Designing a minibinder for a Cytophagales nucleotidyltransferase domain protein

How do you grip a surface that mixes exposed oily side chains with charged ones? That is the problem posed by this site on a nucleotidyltransferase domain-containing protein from Cytophagales. A binder has to cover the hydrophobic groups without burying charges that have no partner. Every structure and every effect on binding described here is computed by a model, not measured.

Target sequence: MQTLHFDAQGHLVPYDLIATDWESFVETFGWNDHRLELIELLHSLLNDINKLSIRSLTLWIDGSFVTKKEKPNDLDVVFVLPKIIHHQFEKDLRLLKNQFARLDVYFVRMIDERERDHFLYVSDRAEWLFQFTMTKPDRVTRRKFPKGFIQITWNNESTLKLT

Starting binder, 82 residues: MKLVIRALKKAIKILEKQEGGHQQVPQAFKDAVEAIMASPLADLRHYKRLLAVVQDLVKHKPSLSPEERKRLQEILKEGEKD

Computed backbone of the complex, before any changes:
């Protein structure tokens, strides 16, 4: 079980991508019924994605949910999927996104380094990393503040078992 | 196309030094510039998109002094001329 650390503003540190496991994520961020409800929705979505027989999965979890905010409105998640998997299941993934509207679901196509269009993934990754390591602008000051965000990876046929 | 590449590389190098070398974001932008340069499918549009994202980063980065922000904004503005 990994211990996650926060700054005085309740933001994850370091202000980077932080790899952790599902159990540590739930323990750290599931401290009230509101948060547990959103985690249960995410768990249901992951089970539905698992039915697509995807052998590996990378998830980025971002936004106010991965801060000390007591009642975040939604849970921001990005699924990083190989290009071929995204293409193969495009309709299924779109339906799942619509079914789980309380989760702010996005998909990123991972493009292998040997492919001519690999640069699209590298550029997309840079944009997402920038967005996820900064808060939304404060309504009054218009300033963004740094924060970390969560990555969870499952890498074999048994990895999507969430218990 | 040379102006936007030079602007991106110069701005990213300055940002990298301020982060102490442990932040993934400046490295990710450096990797993106290099990947775009290496691809025969990439063109000016891809550099201009990345330029816009780095301009947004510089606009909102709280650790920049007003002088550093203005310098970075001027460097990046030069890339718009392509």

The site centers on a target helix carrying F119, A126, E127 and F130, with Y15, D16, R116 and K144 on nearby loops. The binder lays its second and third helices against it. Below, residues 15 to 17 and those above 100 belong to the target, and all others to the binder. Each trial modifies the best design so far and is compared with it.

Trial 1. What happens with F29T in helix 2, L41H in the following loop and L57I in helix 3? Prediction: affinity is much lower. F29 rests on target A126 and F130, whereas threonine only grazes A126. H41 keeps R116 but loses leucine's contacts with D117 and F119, while I57 still reaches F130. Thinner cover over both target phenylalanines is a plausible cause, and the starting design stays.

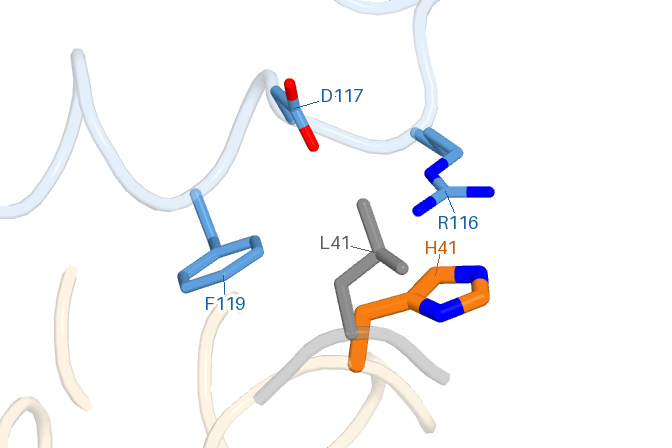
L41H beside R116, D117 and F119, with the old side chain in gray, the new one in orange and target residues in blue. Throughout, dashed lines are the polar contacts of just the one model drawn; some don't hold up in repeat predictions, and the text doesn't count them.

Trial 2. How does helix 2 respond to A35R and I36V? Prediction: the effect is strongly negative. Originally A35 lies against target F119 and V122, and I36 against F119. The model cannot place the altered binder with confidence, so there are no reliable new contacts to explain the drop.

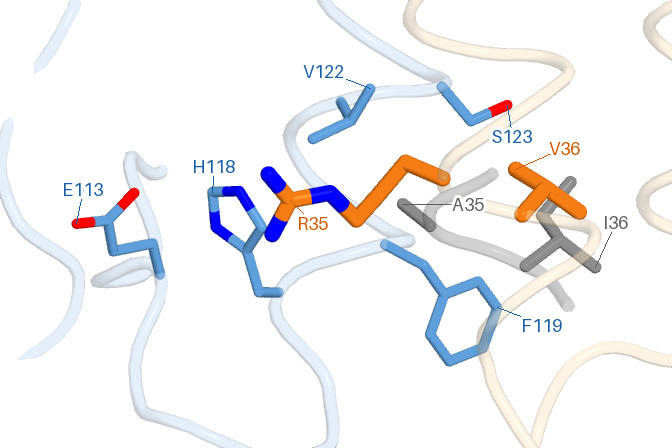
A35R and I36V with target H118, F119, V122 and S123.

Trial 3. What about L41Q in the loop and L50N in helix 3? Prediction: affinity falls a long way. Glutamine still touches target R116 and F119, losing D117, and position 50 only brushes S123 before and after. These small changes explain little. Replacing two leucines with polar amides may weaken hydrophobic packing, perhaps within the binder itself.

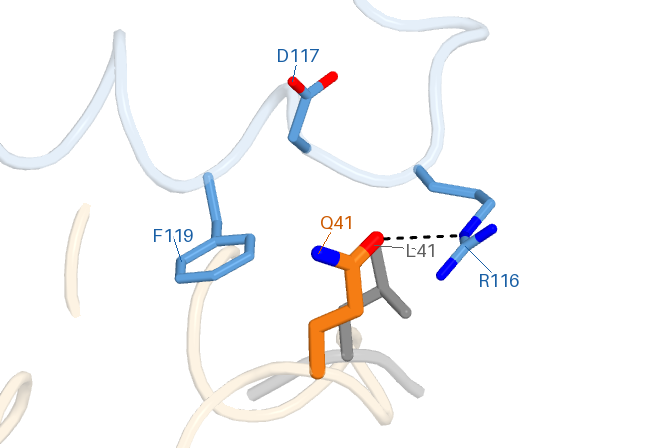
L41Q next to target R116, D117 and F119.

Trial 4. What do the loop substitutions L41D and A42Q bring? Prediction: a large negative effect. D41 forms a salt bridge with target R116, but both positions let go of F119, and binder S39 loses its hydrogen bond to the R116 backbone. An exposed ion pair seems a poor trade for nonpolar contact with an aromatic ring.

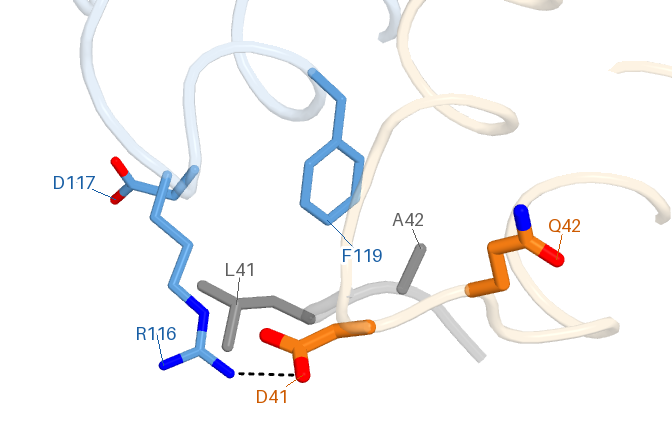
L41D and A42Q near target R116, D117 and F119.

Trial 5. How does the binder fare with H22F, in the loop before helix 2, plus F29L and L57F? Prediction: affinity is higher. H22 hardly reaches target D16, while F22 nestles against Y15, T133, M134 and P146. F57 adds M134 to its F130 contact, and L29 keeps F130 but gives up A126. Binder G21 also gains a backbone hydrogen bond with Y15. The wider nonpolar footprint probably helps, though no substitution can be credited alone. All three carry forward.

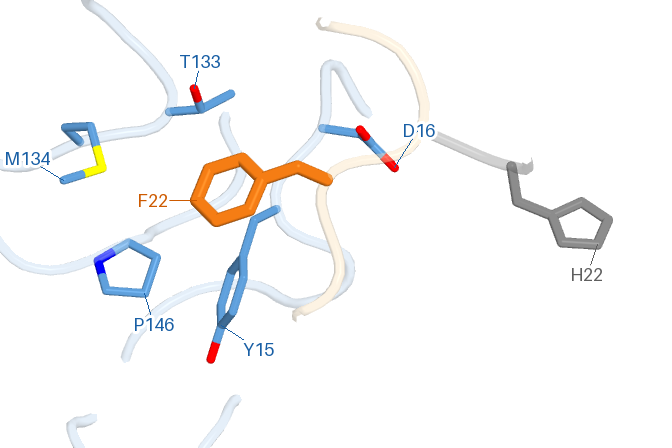
H22F among target Y15, D16, T133, M134 and P146, with the old binder laid onto the new pose.

Trial 6. What follows from G21P in that same loop and L50H in helix 3? Prediction: the effect is negative. Proline leans on target Y15 but loses glycine's backbone hydrogen bond to it, and binder F22 comes away from Y15. H50 skims A126, where leucine had no stable contact. Proline's rigid ring may restrict the loop, though the histidine could also contribute.

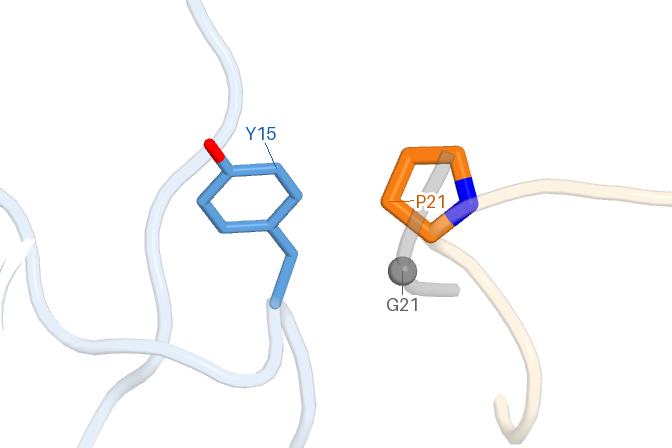
G21P against target Y15.

Trial 7. What do P26V and L29F do in helix 2? Prediction: the effect is positive. The restored F29 covers target A126 as well as F130. Position 26 has no lasting target contact either way, so any benefit from removing proline is presumably indirect, perhaps through helix geometry. Binder V25 gains packing on L129 and T133, and the backbone bond with Y15 passes from G21 to F22. Both substitutions join the best design so far.

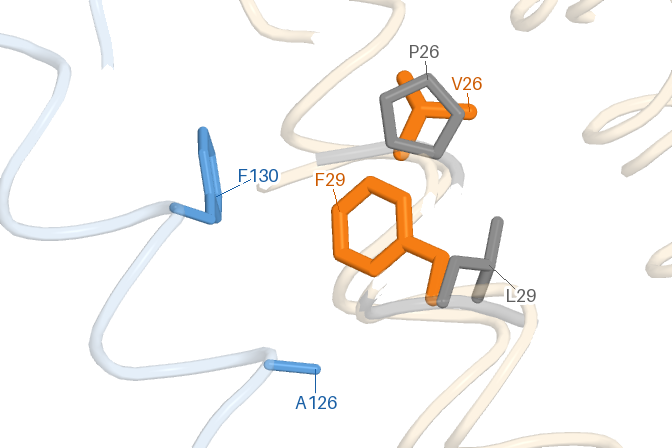
L29F and P26V with target A126 and F130.

Trial 8. Where do V25H in helix 2 and F57M in helix 3 lead? Prediction: to much lower affinity. H25 keeps valine's contacts with target L129, F130 and T133, even adding a hydrogen bond to T133. However, binder F22 loses its backbone bond with Y15, and M57 holds F130 without reaching M134. A larger, polar ring at position 25 may disturb the neighboring loop.

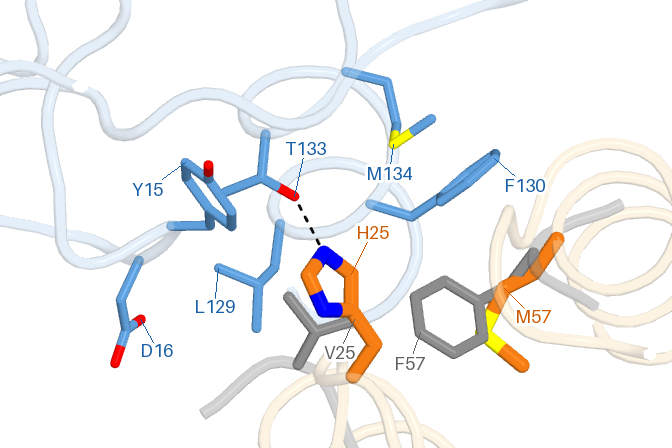
V25H and F57M amid target Y15, D16, L129, F130, T133 and M134.

Trial 9. What comes of the loop substitutions F22I, L41I and A42R? Prediction: affinity drops sharply. I22 only grazes target Y15 and D16, giving up the backbone bond and all of phenylalanine's close packing. I41 keeps F119 but loses R116, and R42 abandons alanine's contact with F119. Both ends of the interface loosen, which probably accounts for the result.

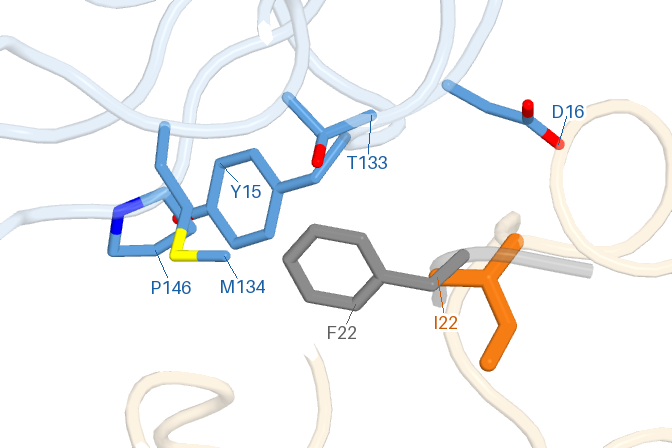
F22I with target Y15, D16, T133, M134 and P146.

Trial 10. What is the effect of Q24N in helix 2, D56H in helix 3 and P62I just beyond it? Prediction: strongly negative. The shorter N24 gains a hydrogen bond to target D16 but loses glutamine's bond to the L17 backbone. H56 forfeits both F130 and the K144 salt bridge, while I62 adds M134 to its P146 contact. The whole binder also shifts, making the cause hard to localize.

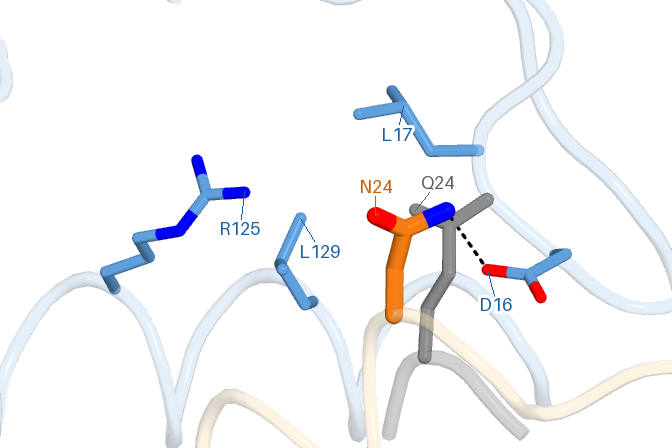
Q24N near target D16, L17, R125 and L129.

Trial 11. How do S39Y, in the loop after helix 2, and V53R and H60Q, in helix 3, turn out? Prediction: affinity is far lower. Tyrosine touches target F119, as serine does. R53 makes a salt bridge with E127 in place of valine's packing on E127 and F130, and Q60 keeps K144 but loses M134. As in trial 4, a new charge pair apparently fails to make up for lost packing.

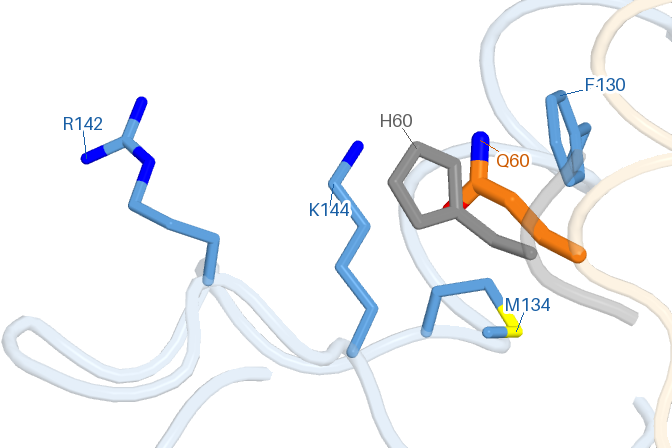
H60Q beside target F130, M134, R142 and K144.

Trial 12. What if F29L returns, together with the loop substitution P62T? Prediction: affinity is about the same. L29 retains target F130 and drops A126, while T62 has only glancing contacts in place of proline's packing on P146. Leucine thus seems adequate at position 29, which cautions against crediting phenylalanine alone for trial 7. Neither substitution is kept.

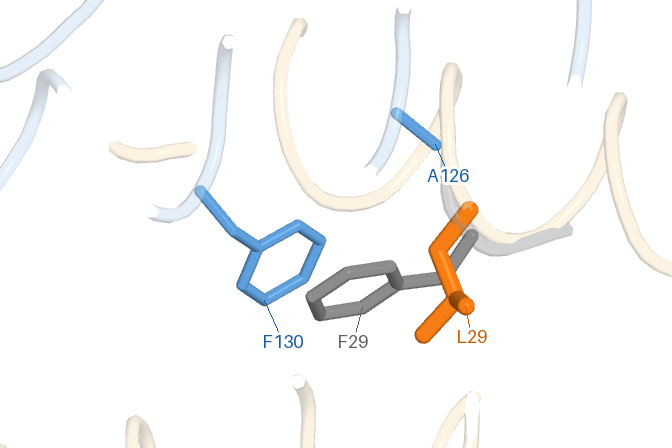
F29L against target A126 and F130.

Trial 13. What results from F29Q and A32V in helix 2 with F57A in helix 3? Prediction: the effect is large and negative. Q29 hydrogen-bonds to the backbone of target A126 but no longer packs on it or on F130. A57 still touches F130 but loses M134, and V32 meets V122 and S123 just as alanine does. Removing two large hydrophobic groups from around F130 is the likeliest explanation.

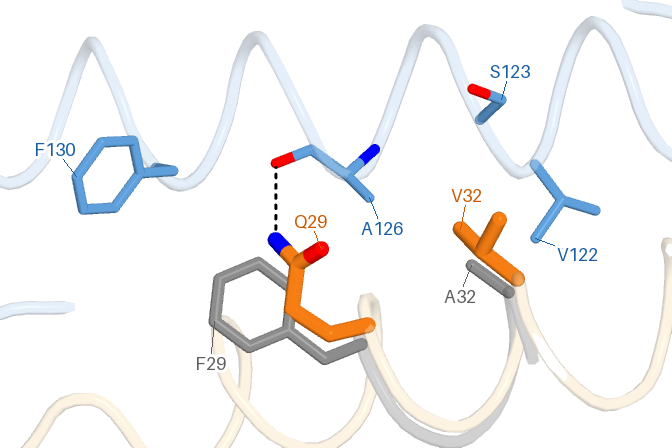
A32V and F29Q with target V122, S123, A126 and F130.

Trial 14. How does A35Y in helix 2 combine with F57M? Prediction: the effect is roughly neutral. Y35 adds target H118 to alanine's contacts with F119 and V122, while M57 again keeps F130 and loses M134. Unless tyrosine masks a cost, methionine is tolerated, which points toward V25H as the main problem in trial 8. The best design so far stays.

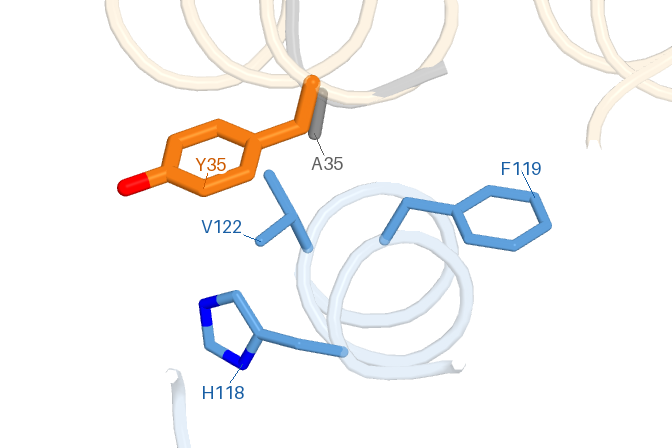
A35Y alongside target H118, F119 and V122.

Trial 15. What do Q23R and I36M in helix 2 do alongside D56L in helix 3? Prediction: affinity hardly changes. Position 23 bonds to target D16 through its backbone, which arginine preserves. M36 settles on F119, which isoleucine by now only brushes. L56 keeps F130 but loses the K144 salt bridge, so that bridge appears dispensable in this combination. Nothing carries forward.

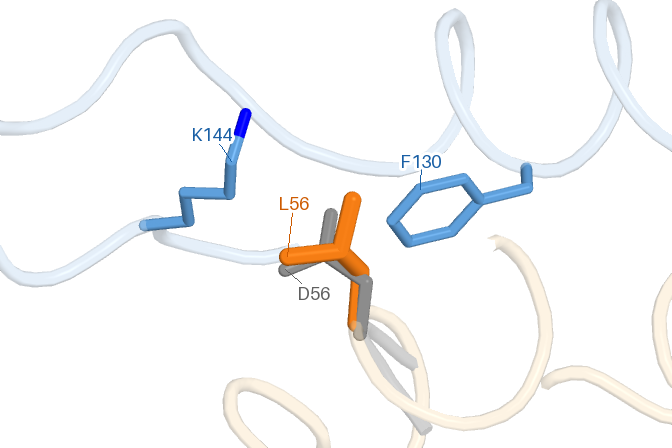
D56L next to target F130 and K144.

Trial 16. What happens with V25F in helix 2 and R49L in helix 3? Prediction: a steep fall in affinity. F25 keeps target L129 and F130 and swaps T133 for A126, while binder F29 loses both A126 and F130, as though crowded out. L49 gives up arginine's packing and salt bridge with E127. Either disruption could be responsible.

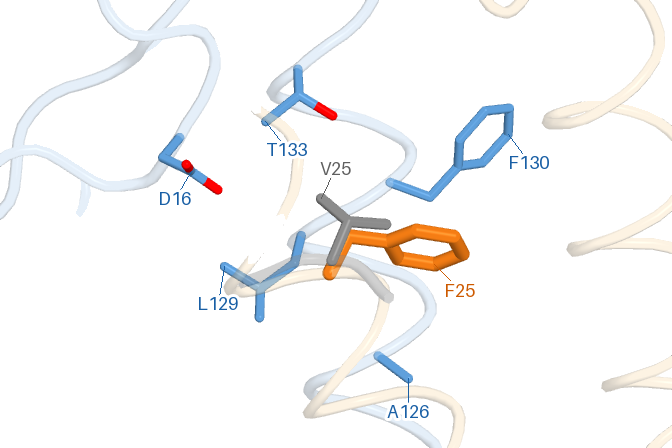
V25F among target D16, A126, L129, F130 and T133.

Trial 17. What about F22H in the loop and A28G in helix 2? Prediction: affinity is essentially unchanged. Unlike the starting histidine, this H22 keeps phenylalanine's packing on target Y15, T133, M134 and P146 and its backbone bond with Y15, adding hydrogen bonds to T133. Glycine loosens alanine's contact with A126. Either flat ring seems to fit at position 22 in this setting. The pair is not adopted.

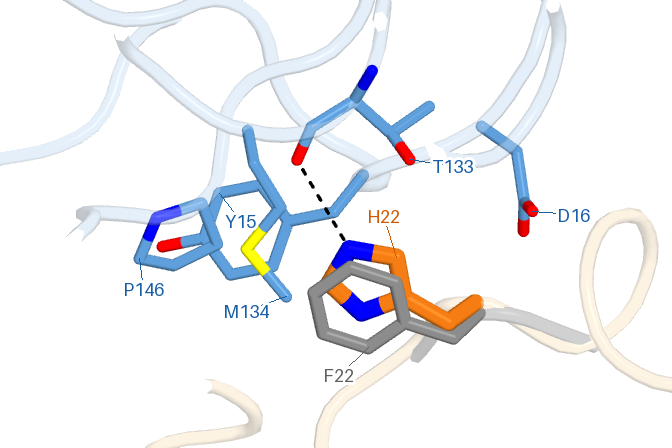
F22H with target Y15, D16, T133, M134 and P146.

Trial 18. How do A42V in the loop and F57V in helix 3 fare? Prediction: affinity is much lower. V42 makes weaker contact with target F119 than alanine, and V57 keeps F130 but loses M134. Binder F22 also moves off Y15 and M134 toward F130, perhaps into space left by the smaller residue at 57.

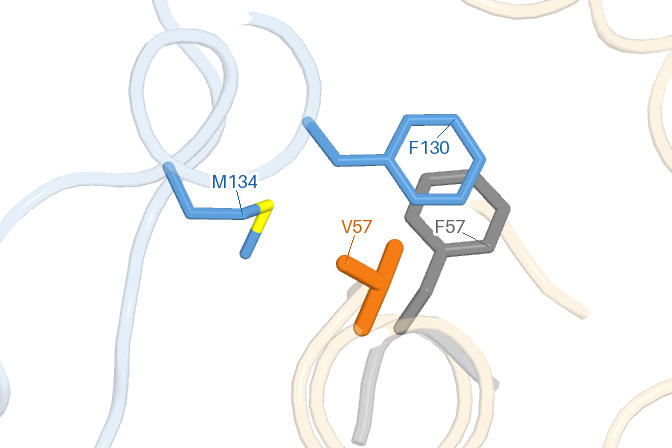
F57V beside target F130 and M134.

The overall best design is the one from trial 7, differing from the start by H22F, P26V and L57F. Its interface is modelled with confidence, and its predicted affinity is far higher than the starting binder's.

Final sequence: MKLVIRALKKAIKILEKQEGGFQQVVQAFKDAVEAIMASPLADLRHYKRLLAVVQDFVKHKPSLSPEERKRLQEILKEGEKD

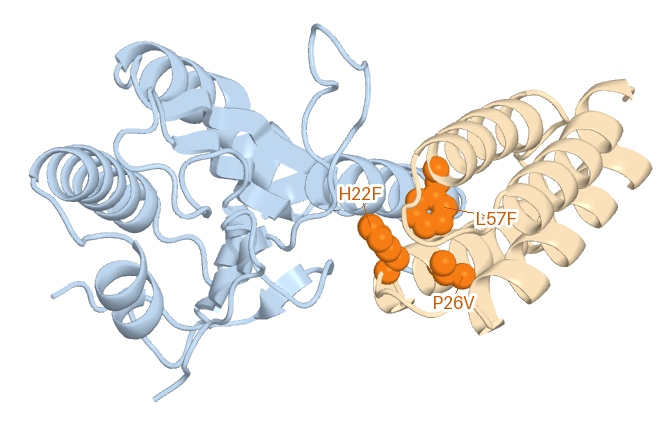
The whole final complex, with the target pale blue, the binder pale orange and side chains that differ from the start as orange spheres.

So what does this target want? Since substitutions always come in groups, the preferences are inferences. Above all, the predictions favor hydrophobic cover around target F130 and M134: a compact valine at binder position 25, phenylalanine or leucine at 29, valine at 53, and a large side chain such as phenylalanine or methionine at 57. At position 22 they favor a flat ring, phenylalanine or histidine, seated against Y15 and P146. Around target F119, they favor keeping L41 and the small A42. The favored designs also retain Q24, bonded to the target backbone at L17, and R49, paired with E127.

The predictions argue against rings at position 25, small side chains at 57, polar residues at 29 and 41, and new salt bridges or hydrogen bonds that come at the expense of hydrophobic packing.